# Fitting a minibinder to a bacterial nuclear transport factor 2 family protein

The site on this bacterial nuclear transport factor 2 family protein posed a problem of mixed chemistry. Aromatic and aliphatic side chains lay among polar groups, so a binder had to cover nonpolar surface without stranding hydrogen bond donors and acceptors away from water.

Target sequence: MSLTTERALRAYATMMNTLDASSLEPLLADDFHYASQWVLAEIESKSAYLEYTLPKLDAIRQSGAAAWAEMGWLDREFPGPCVVIAQGDKDNLLAVVLAKVEDGKIKRLDLCGAPSPHSARRTGEYPGRNDHQRSAGRRP

Starting minibinder, 77 residues: MDVEYAIVIKLGIKDGERRNRVEFYDKNDELLKEIIVLVKKVDGKVQIRPEDEKDAKDPEIRKEVKKLTEDANLLLN

The two are predicted to dock like this:
């Protein structure tokens, strides 16, 4: 009941930034739905989604590819929180992730090109990112 | 064509391939071009080709479709 869309998206962003599904997995509904523009069929369960995404997270870790998941906000279509996905360069924006929460669980996640990631207000927050490069702990 | 980003909209499935509309935008959020692409998987890799033969032959469109194909095969998807 207390799970908000923003908290759901933060858990997703944490997973993508850490390449570890433990932040997200317990929040997914058993009948969780996942859609992306390139997946031919929508994924219609938590277990199917984990079978799909866990190997991809491992492959990303093995490849050393940079993944960036940033908290953001949309103002027009689907107003509210989102995650902005980038690869390599933090400014190489690829997609927006939207969430729907029902009954205290994440009912669906949608990886979208519409709304455009370029229309999102970007917060600069990358949940779960370990900033070893910033050892001084500078705070904006 | 100075493409800054693309928006991809799912249109449905045709003959076992996903049909998507792709809208290419410049840095000022102005629409530069709109095409239809067909998407399929071959040996675990996503392949994307323009539906219209003229678009498939256009060097600028081929360049952008190559970028989309790389994005579609991203591990983040």
């Amino acid at each position: 009941m207390s799970l908000t869309t923003e908290r759901a998206l933060r858990a997703y962003a944490t997973m993508m930034n850490t390449l570890d599904a433990s932040s997200l997995e317990p929040l997914l509904a058993d009948d969780f739905h996942y859609a992306s523009q390139w997946v031919l069929a929508e994924i219609e369960s938590k277990s199917a989604y984990l079978e799909y995404t866990l190997p991809k997270l491992d492959a990303i870790r093995q490849s050393g590819a940079a993944a960036w998941a940033e908290m953001g906000w949309l103002d027009r279509e689907f107003p509210g929180p989102c995650v902005v996905i980038a690869q390599g360069d933090k400014d190489n924006l690829l997609a927006v992730v939207l969430a729907k929460v029902e009954d205290g669980k994440i009912k669906r996640l949608d990886l979208c090109g519409a709304p455009s990631p370029h229309s999102a207000r970007r917060t600069g927050e990358y949940p779960g990112r370990n900033d070893h490069q910033r050892s001084a702990g500078r705070r904006p | 064509m100075d493409v800054e980003y693309a928006i991809v909209i799912k249109l449905g499935i045709k003959d076992g391939e996903r049909r998507n509309r792709v809208e290419f935008y410049d840095k000022n959020d102005e629409l530069l071009k709109e095409i239809i692409v067909l998407v399929k998987k071959v040996d675990g890799k996503v392949q994307i080709r323009p539906e219209d033969e003229k678009d498939a032959k256009d060097p600028e469109i081929r360049k952008e479709v190559k970028k989309l194909t790389e994005d579609a095969n991203l591990l983040l998807n």

All structures and binding outcomes described here were computed, and none was measured.

Below, target residues are labelled as such, and all others are the binder's. Initially, the binder's first two strands lay against target Q37, W38 and L40 and the stretch from target G113 to H118. Its second helix met target W38 and I60, and its last residue formed a backbone hydrogen bond to target Y52.

## N20L/N77Q

Predicted affinity increased with N20L/N77Q, and both replacements were carried forward. In the second strand, L20 traded a hydrogen bond to the backbone of target Q37 for packing against that residue. Terminal Q77 kept the backbone hydrogen bond to target Y52 and added one to target Y34. These gains may have outweighed the loss of V8's contact with target Q37 and R18's hydrogen bond to target L40, though neither replacement was tested alone.

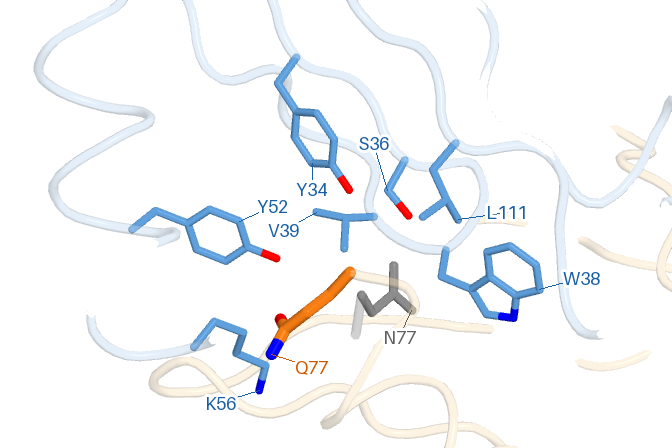
N77Q near target Y34, Y52 and K56, with the old side chain gray, the new one orange and target residues blue. Each close-up shows one of several predicted models, with close polar atoms joined by dashes; the discussion ignores those that don't recur across predictions.

## I13W/L75S

Computed binding went down sharply with I13W/L75S. First-strand I13 had rested against target L40, and helical L75 against target I60 and Q87, but the variant could not be placed reliably. The bulky tryptophan, the loss of nonpolar surface with serine, or both could have been responsible.

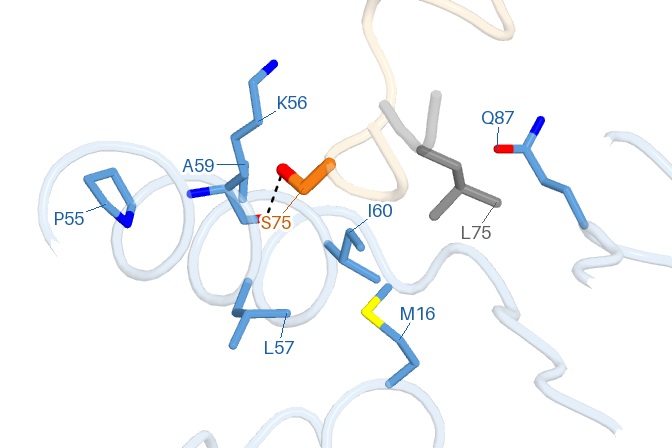
L75S beside target K56, I60 and Q87.

## V8R/L20Q

V8R/L20Q was predicted to weaken binding greatly. V8 had contacted target W38 and L20 target Q37, and no dependable binding mode emerged without them. Charged or polar groups may have been costly to bury where these strands met the target.

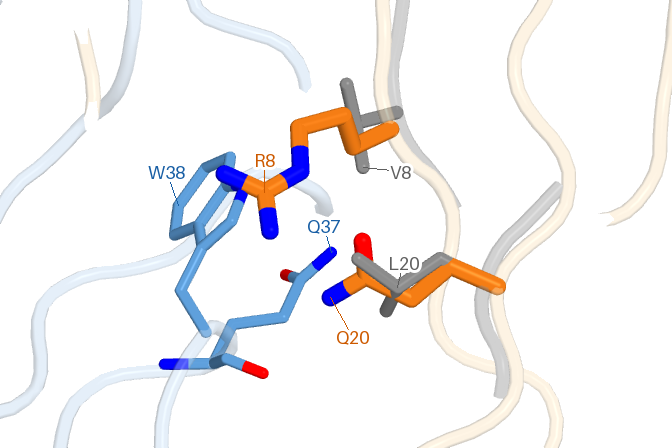
V8R/L20Q laid onto the earlier design's pose, beside target Q37 and W38.

## Y5F/L75F

The predicted effect of Y5F/L75F was negative. In the first strand, F5 still met target H118 without the tyrosine hydroxyl. F75 retained target I60 and Q87 and reached target A67 and L94, while L68 gained target W38. The wider contact did not explain the decline, which might reflect the missing hydroxyl or an awkward fit of the new ring.

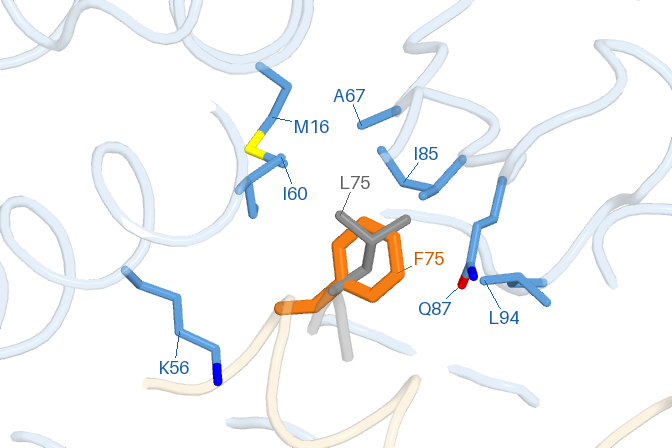
L75F among target I60, A67, Q87 and L94.

## L76Q

L76Q was far inferior by the score. At the end of the second helix, leucine had nestled among target W38, L94 and L111 and made a backbone hydrogen bond to target S36. With glutamine, the binder's placement became uncertain, suggesting that this hydrophobic pocket was a poor home for an amide.

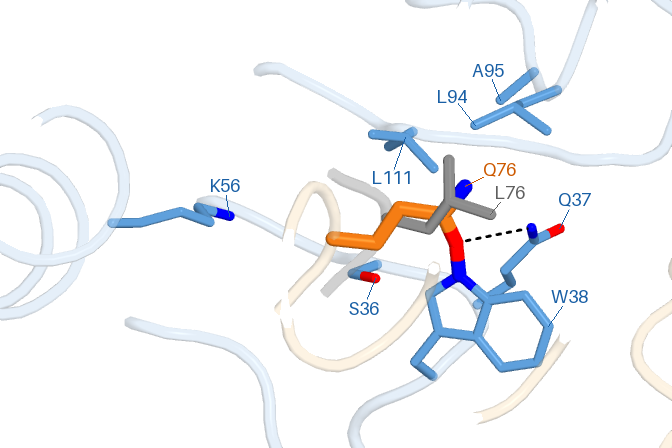
L76Q with target S36, W38, L94 and L111.

## L75V/L76I

Predicted affinity decreased with L75V/L76I. V75 kept leucine's partners and added target A67. I76 lost target L111, and its backbone hydrogen bond moved from target S36 to target W38. Elsewhere, L68 gained target W38 and I13 lost target L40. Both new side chains branch next to the backbone, which may have suited the helix and pocket less well.

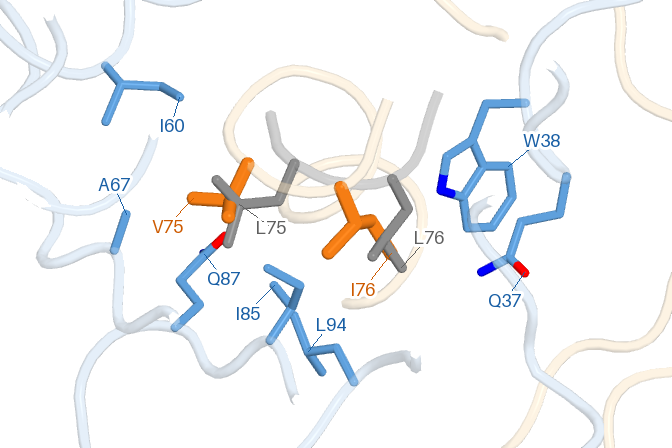
L75V/L76I near target W38, I60, A67 and L94.

## Q77W

Q77W left computed binding about the same, so glutamine stayed. Tryptophan leaned on target W38 and made backbone hydrogen bonds to target Y52 and K56, and the strands picked up contacts with target Q37, V39 and P117. Losing the bond to target Y34, along with L76's bond to target S36, plausibly offset those gains.

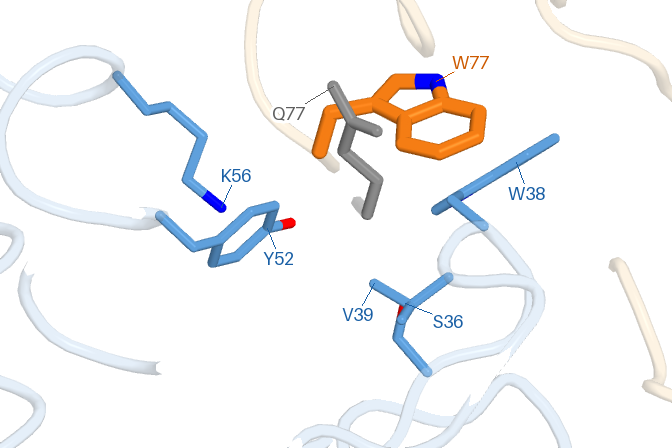
Q77W beside target W38, Y52 and K56.

## I9L/L74T

I9L/L74T was predicted to weaken binding. First-strand I9 had only grazed target Q37 and A114, whereas helical L74 had lain against target I60. Threonine may have covered that nonpolar side chain poorly, but the modelled complex was too uncertain to assign a cause.

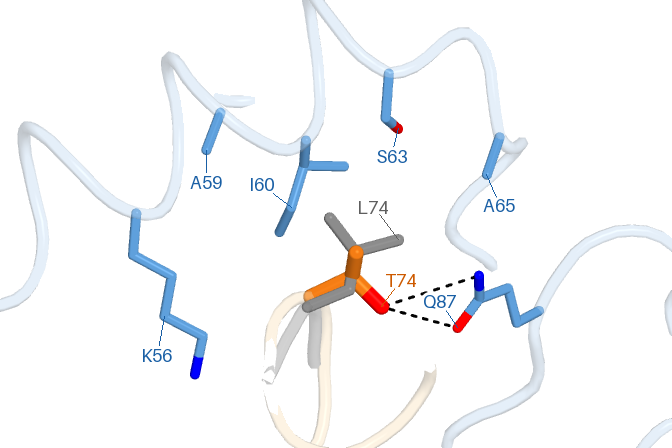
L74T near target K56, I60 and Q87.

## K10P

Computed binding went up with K10P, which joined the best design so far. Proline met target Q37 as lysine had, while contact with target W38 was gained by R18 and lost by A72. Because proline restricts the backbone, it may have held this part of the first strand in a favorable shape.

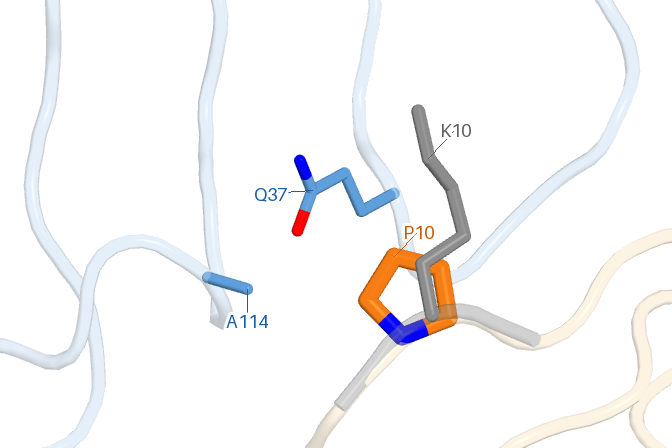
K10P with target Q37 and A114.

## L76V

L76V had a strongly negative predicted effect. Valine retained the backbone hydrogen bond to target S36 and packing with target W38, L94 and L111. R18 lost target W38, but I7, I48 and L75 gained contacts, so the pattern did not explain so large a drop. The shorter side chain perhaps filled the pocket less completely.

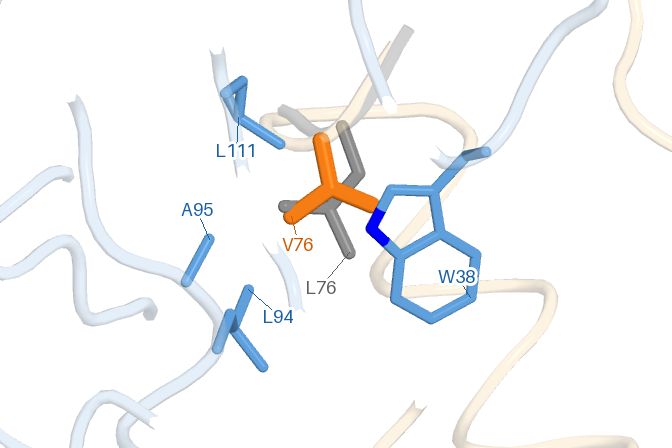
L76V among target W38, L94 and L111.

## Y5S

Predicted affinity decreased steeply with Y5S. Serine still touched target H118, though it offered much less surface than tyrosine. R18 lost target W38, while I48 gained it and L75 gained target L94. A broad aromatic face against the histidine was probably worth more than mere proximity.

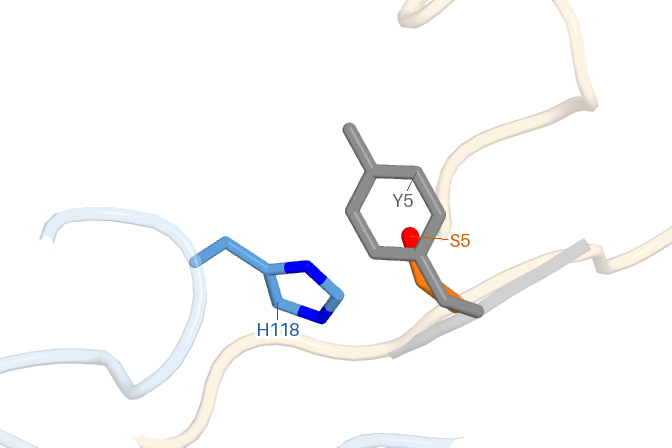
Y5S next to target H118.

## P10L

By the score, P10L was far inferior to the best design so far. Leucine gave up proline's contact with target Q37 and found no lasting partner, and I13 lost target L40. New contacts with target W38 and V39 formed elsewhere. The result suggested that backbone shape mattered more here than hydrophobic bulk.

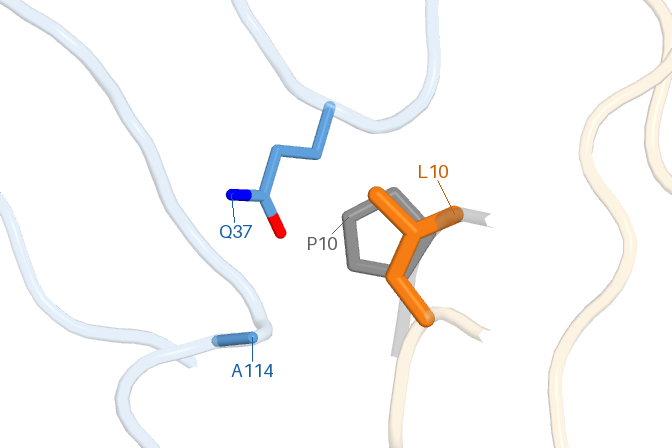
P10L near target Q37 and A114.

## A72V

A72V was predicted to strengthen binding and was kept. Alanine in the second helix had scarcely reached target W38, whereas valine packed against it. Its extra methyl groups likely covered more of the indole, compensating for the loss of R18's contact with that residue and D71's hydrogen bond to target Q87.

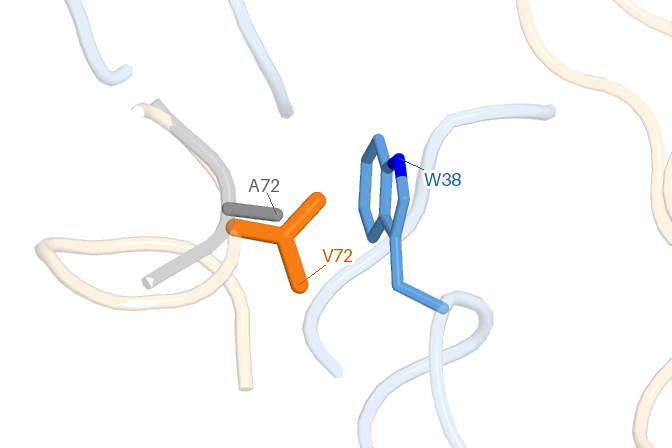
A72V beside target W38.

## R18K

The predicted effect of R18K was neutral, and arginine was retained. This second-strand position exchanged contact with target L40 for target Q37 and V39. Both side chains are long and positively charged, and they appeared to serve comparably along this target loop.

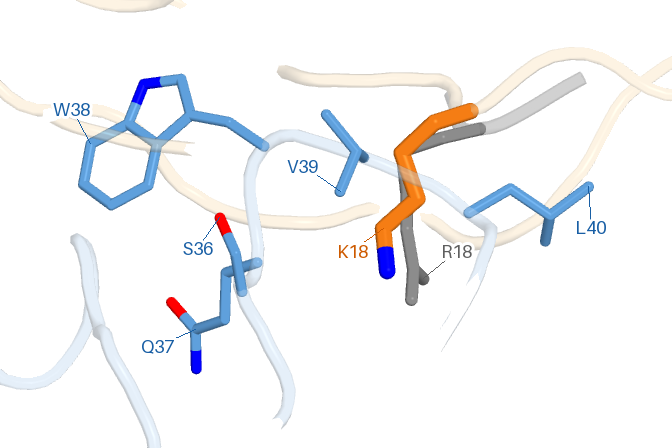
R18K along target Q37, V39 and L40.

## R18M/L75M

With R18M/L75M, computed binding went down substantially. M18 still met target L40, M75 added target A67 to leucine's partners, and I7 gained target H118. These contacts did not account for the loss. The missing charge at position 18 and greater flexibility at position 75 were both possible causes.

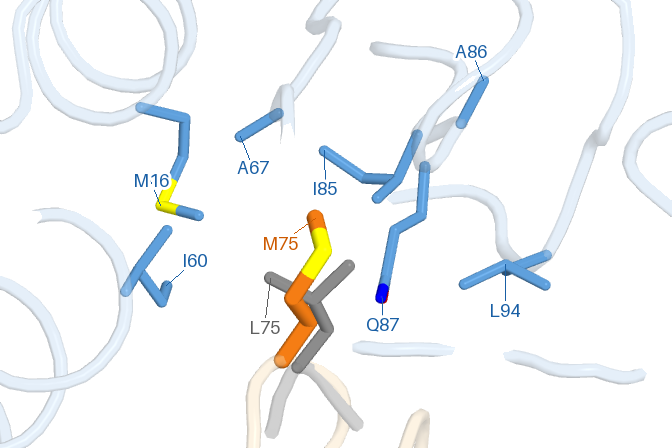
L75M among target I60, A67 and Q87.

## L76V in the presence of V72

Repeated on the design carrying V72, L76V again greatly decreased predicted affinity. This time valine held only target W38, losing target L94 and L111 and the backbone hydrogen bond to target S36. Neighboring L75 shifted from target I60 and Q87 to target I85 and L94, and D71 regained its bond to target Q87. An underfilled pocket may have let the end of the helix settle differently.

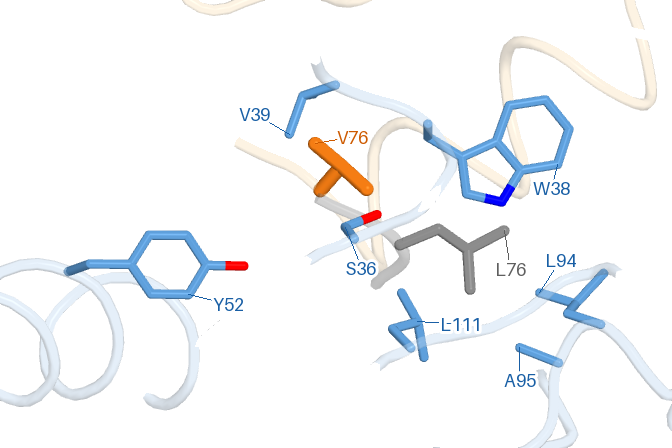
L76V with target S36, W38, L94 and L111.

## I9N/I13K

I9N/I13K was superior by the score and became the best design so far. N9 remained at the fringe of target A114, K13 preserved the contact with target L40, and R18 regained target W38. Lysine's methylene chain could have supplied the packing while its charge faced water, but the benefit could not be assigned to either replacement.

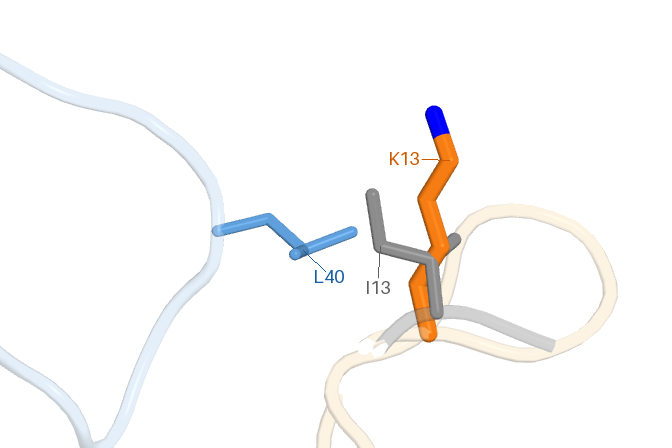
I13K next to target L40.

## R21K

Predicted affinity was essentially unchanged by R21K, which was not adopted. Neither side chain at this second-strand position engaged the target consistently, and the charge was conserved.

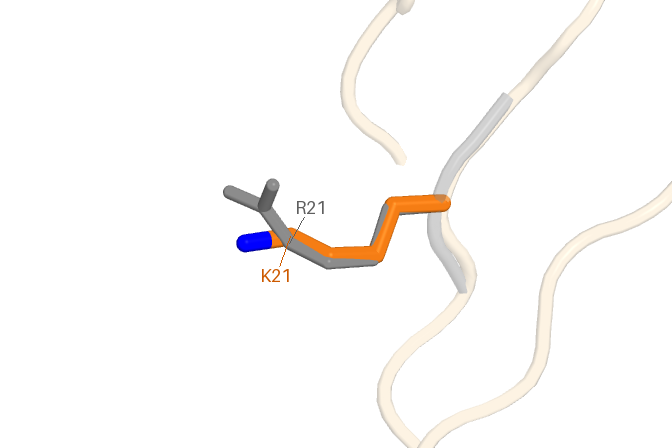
R21K, with no target residue close enough to be drawn.

## P10T/Q77S

P10T/Q77S was predicted to weaken binding severely. T10 lost proline's contact with target Q37, and R18 came away from target W38 and V39. S77 kept the backbone hydrogen bond to target Y52 and added another hydrogen bond to it, but gave up packing there and the bond to target Y34. Either replacement could have driven the decline.

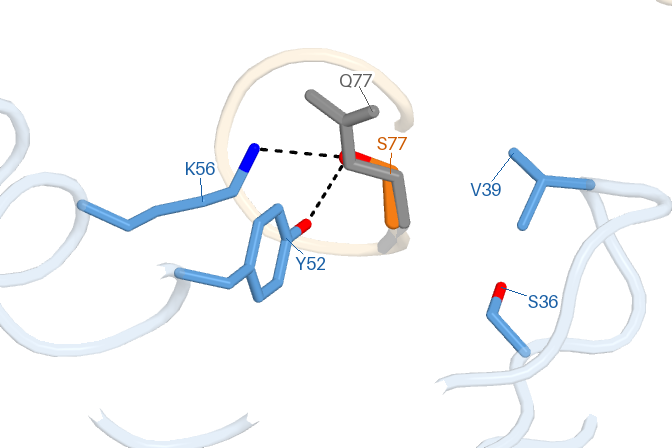
Q77S near target S36, Y52 and K56.

## The final design and what the target wants

The best design overall carried I9N/K10P/I13K/N20L/A72V/N77Q. Its predicted binding was far stronger than that of the starting design, and its interface was modelled with confidence.

Final sequence: MDVEYAIVNPLGKKDGERRLRVEFYDKNDELLKEIIVLVKKVDGKVQIRPEDEKDAKDPEIRKEVKKLTEDVNLLLQ

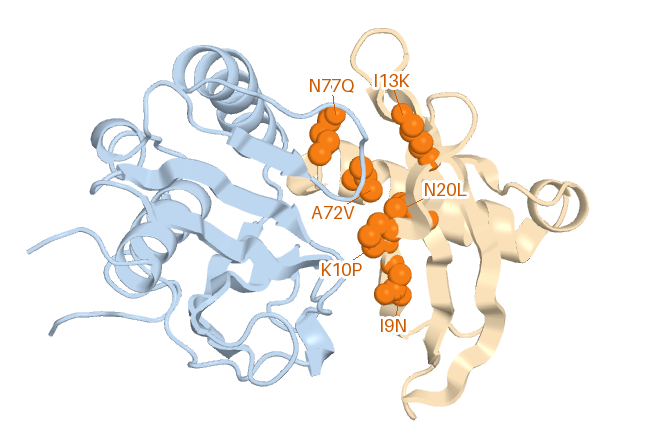
The whole final complex, with the target pale blue, the binder pale orange and side chains that differ from the start as orange spheres.

The predictions favored closely fitted aliphatic side chains on the second helix: leucine at 76 among target W38, L94 and L111, and valine at 72 against target W38. Leucines at 74 and 75 covered target I60 and Q87, although they were only ever replaced in paired variants. At the terminus, glutamine went with backbone hydrogen bonds to target Y34 and Y52, and tryptophan did about as well.

On the strands, the predictions favored tyrosine at 5 against target H118 and proline at 10 against target Q37. Arginine and lysine served similarly at 18. Less direct evidence supported nonpolar residues at 8 and 20 beside target W38, while asparagine at 9 and lysine at 13 were favored as a pair.

The clearest things to avoid were a shorter or polar residue at 76, serine at 5 and leucine at 10. Added contacts alone were a poor guide, since several variants reached new target residues while their computed binding went down.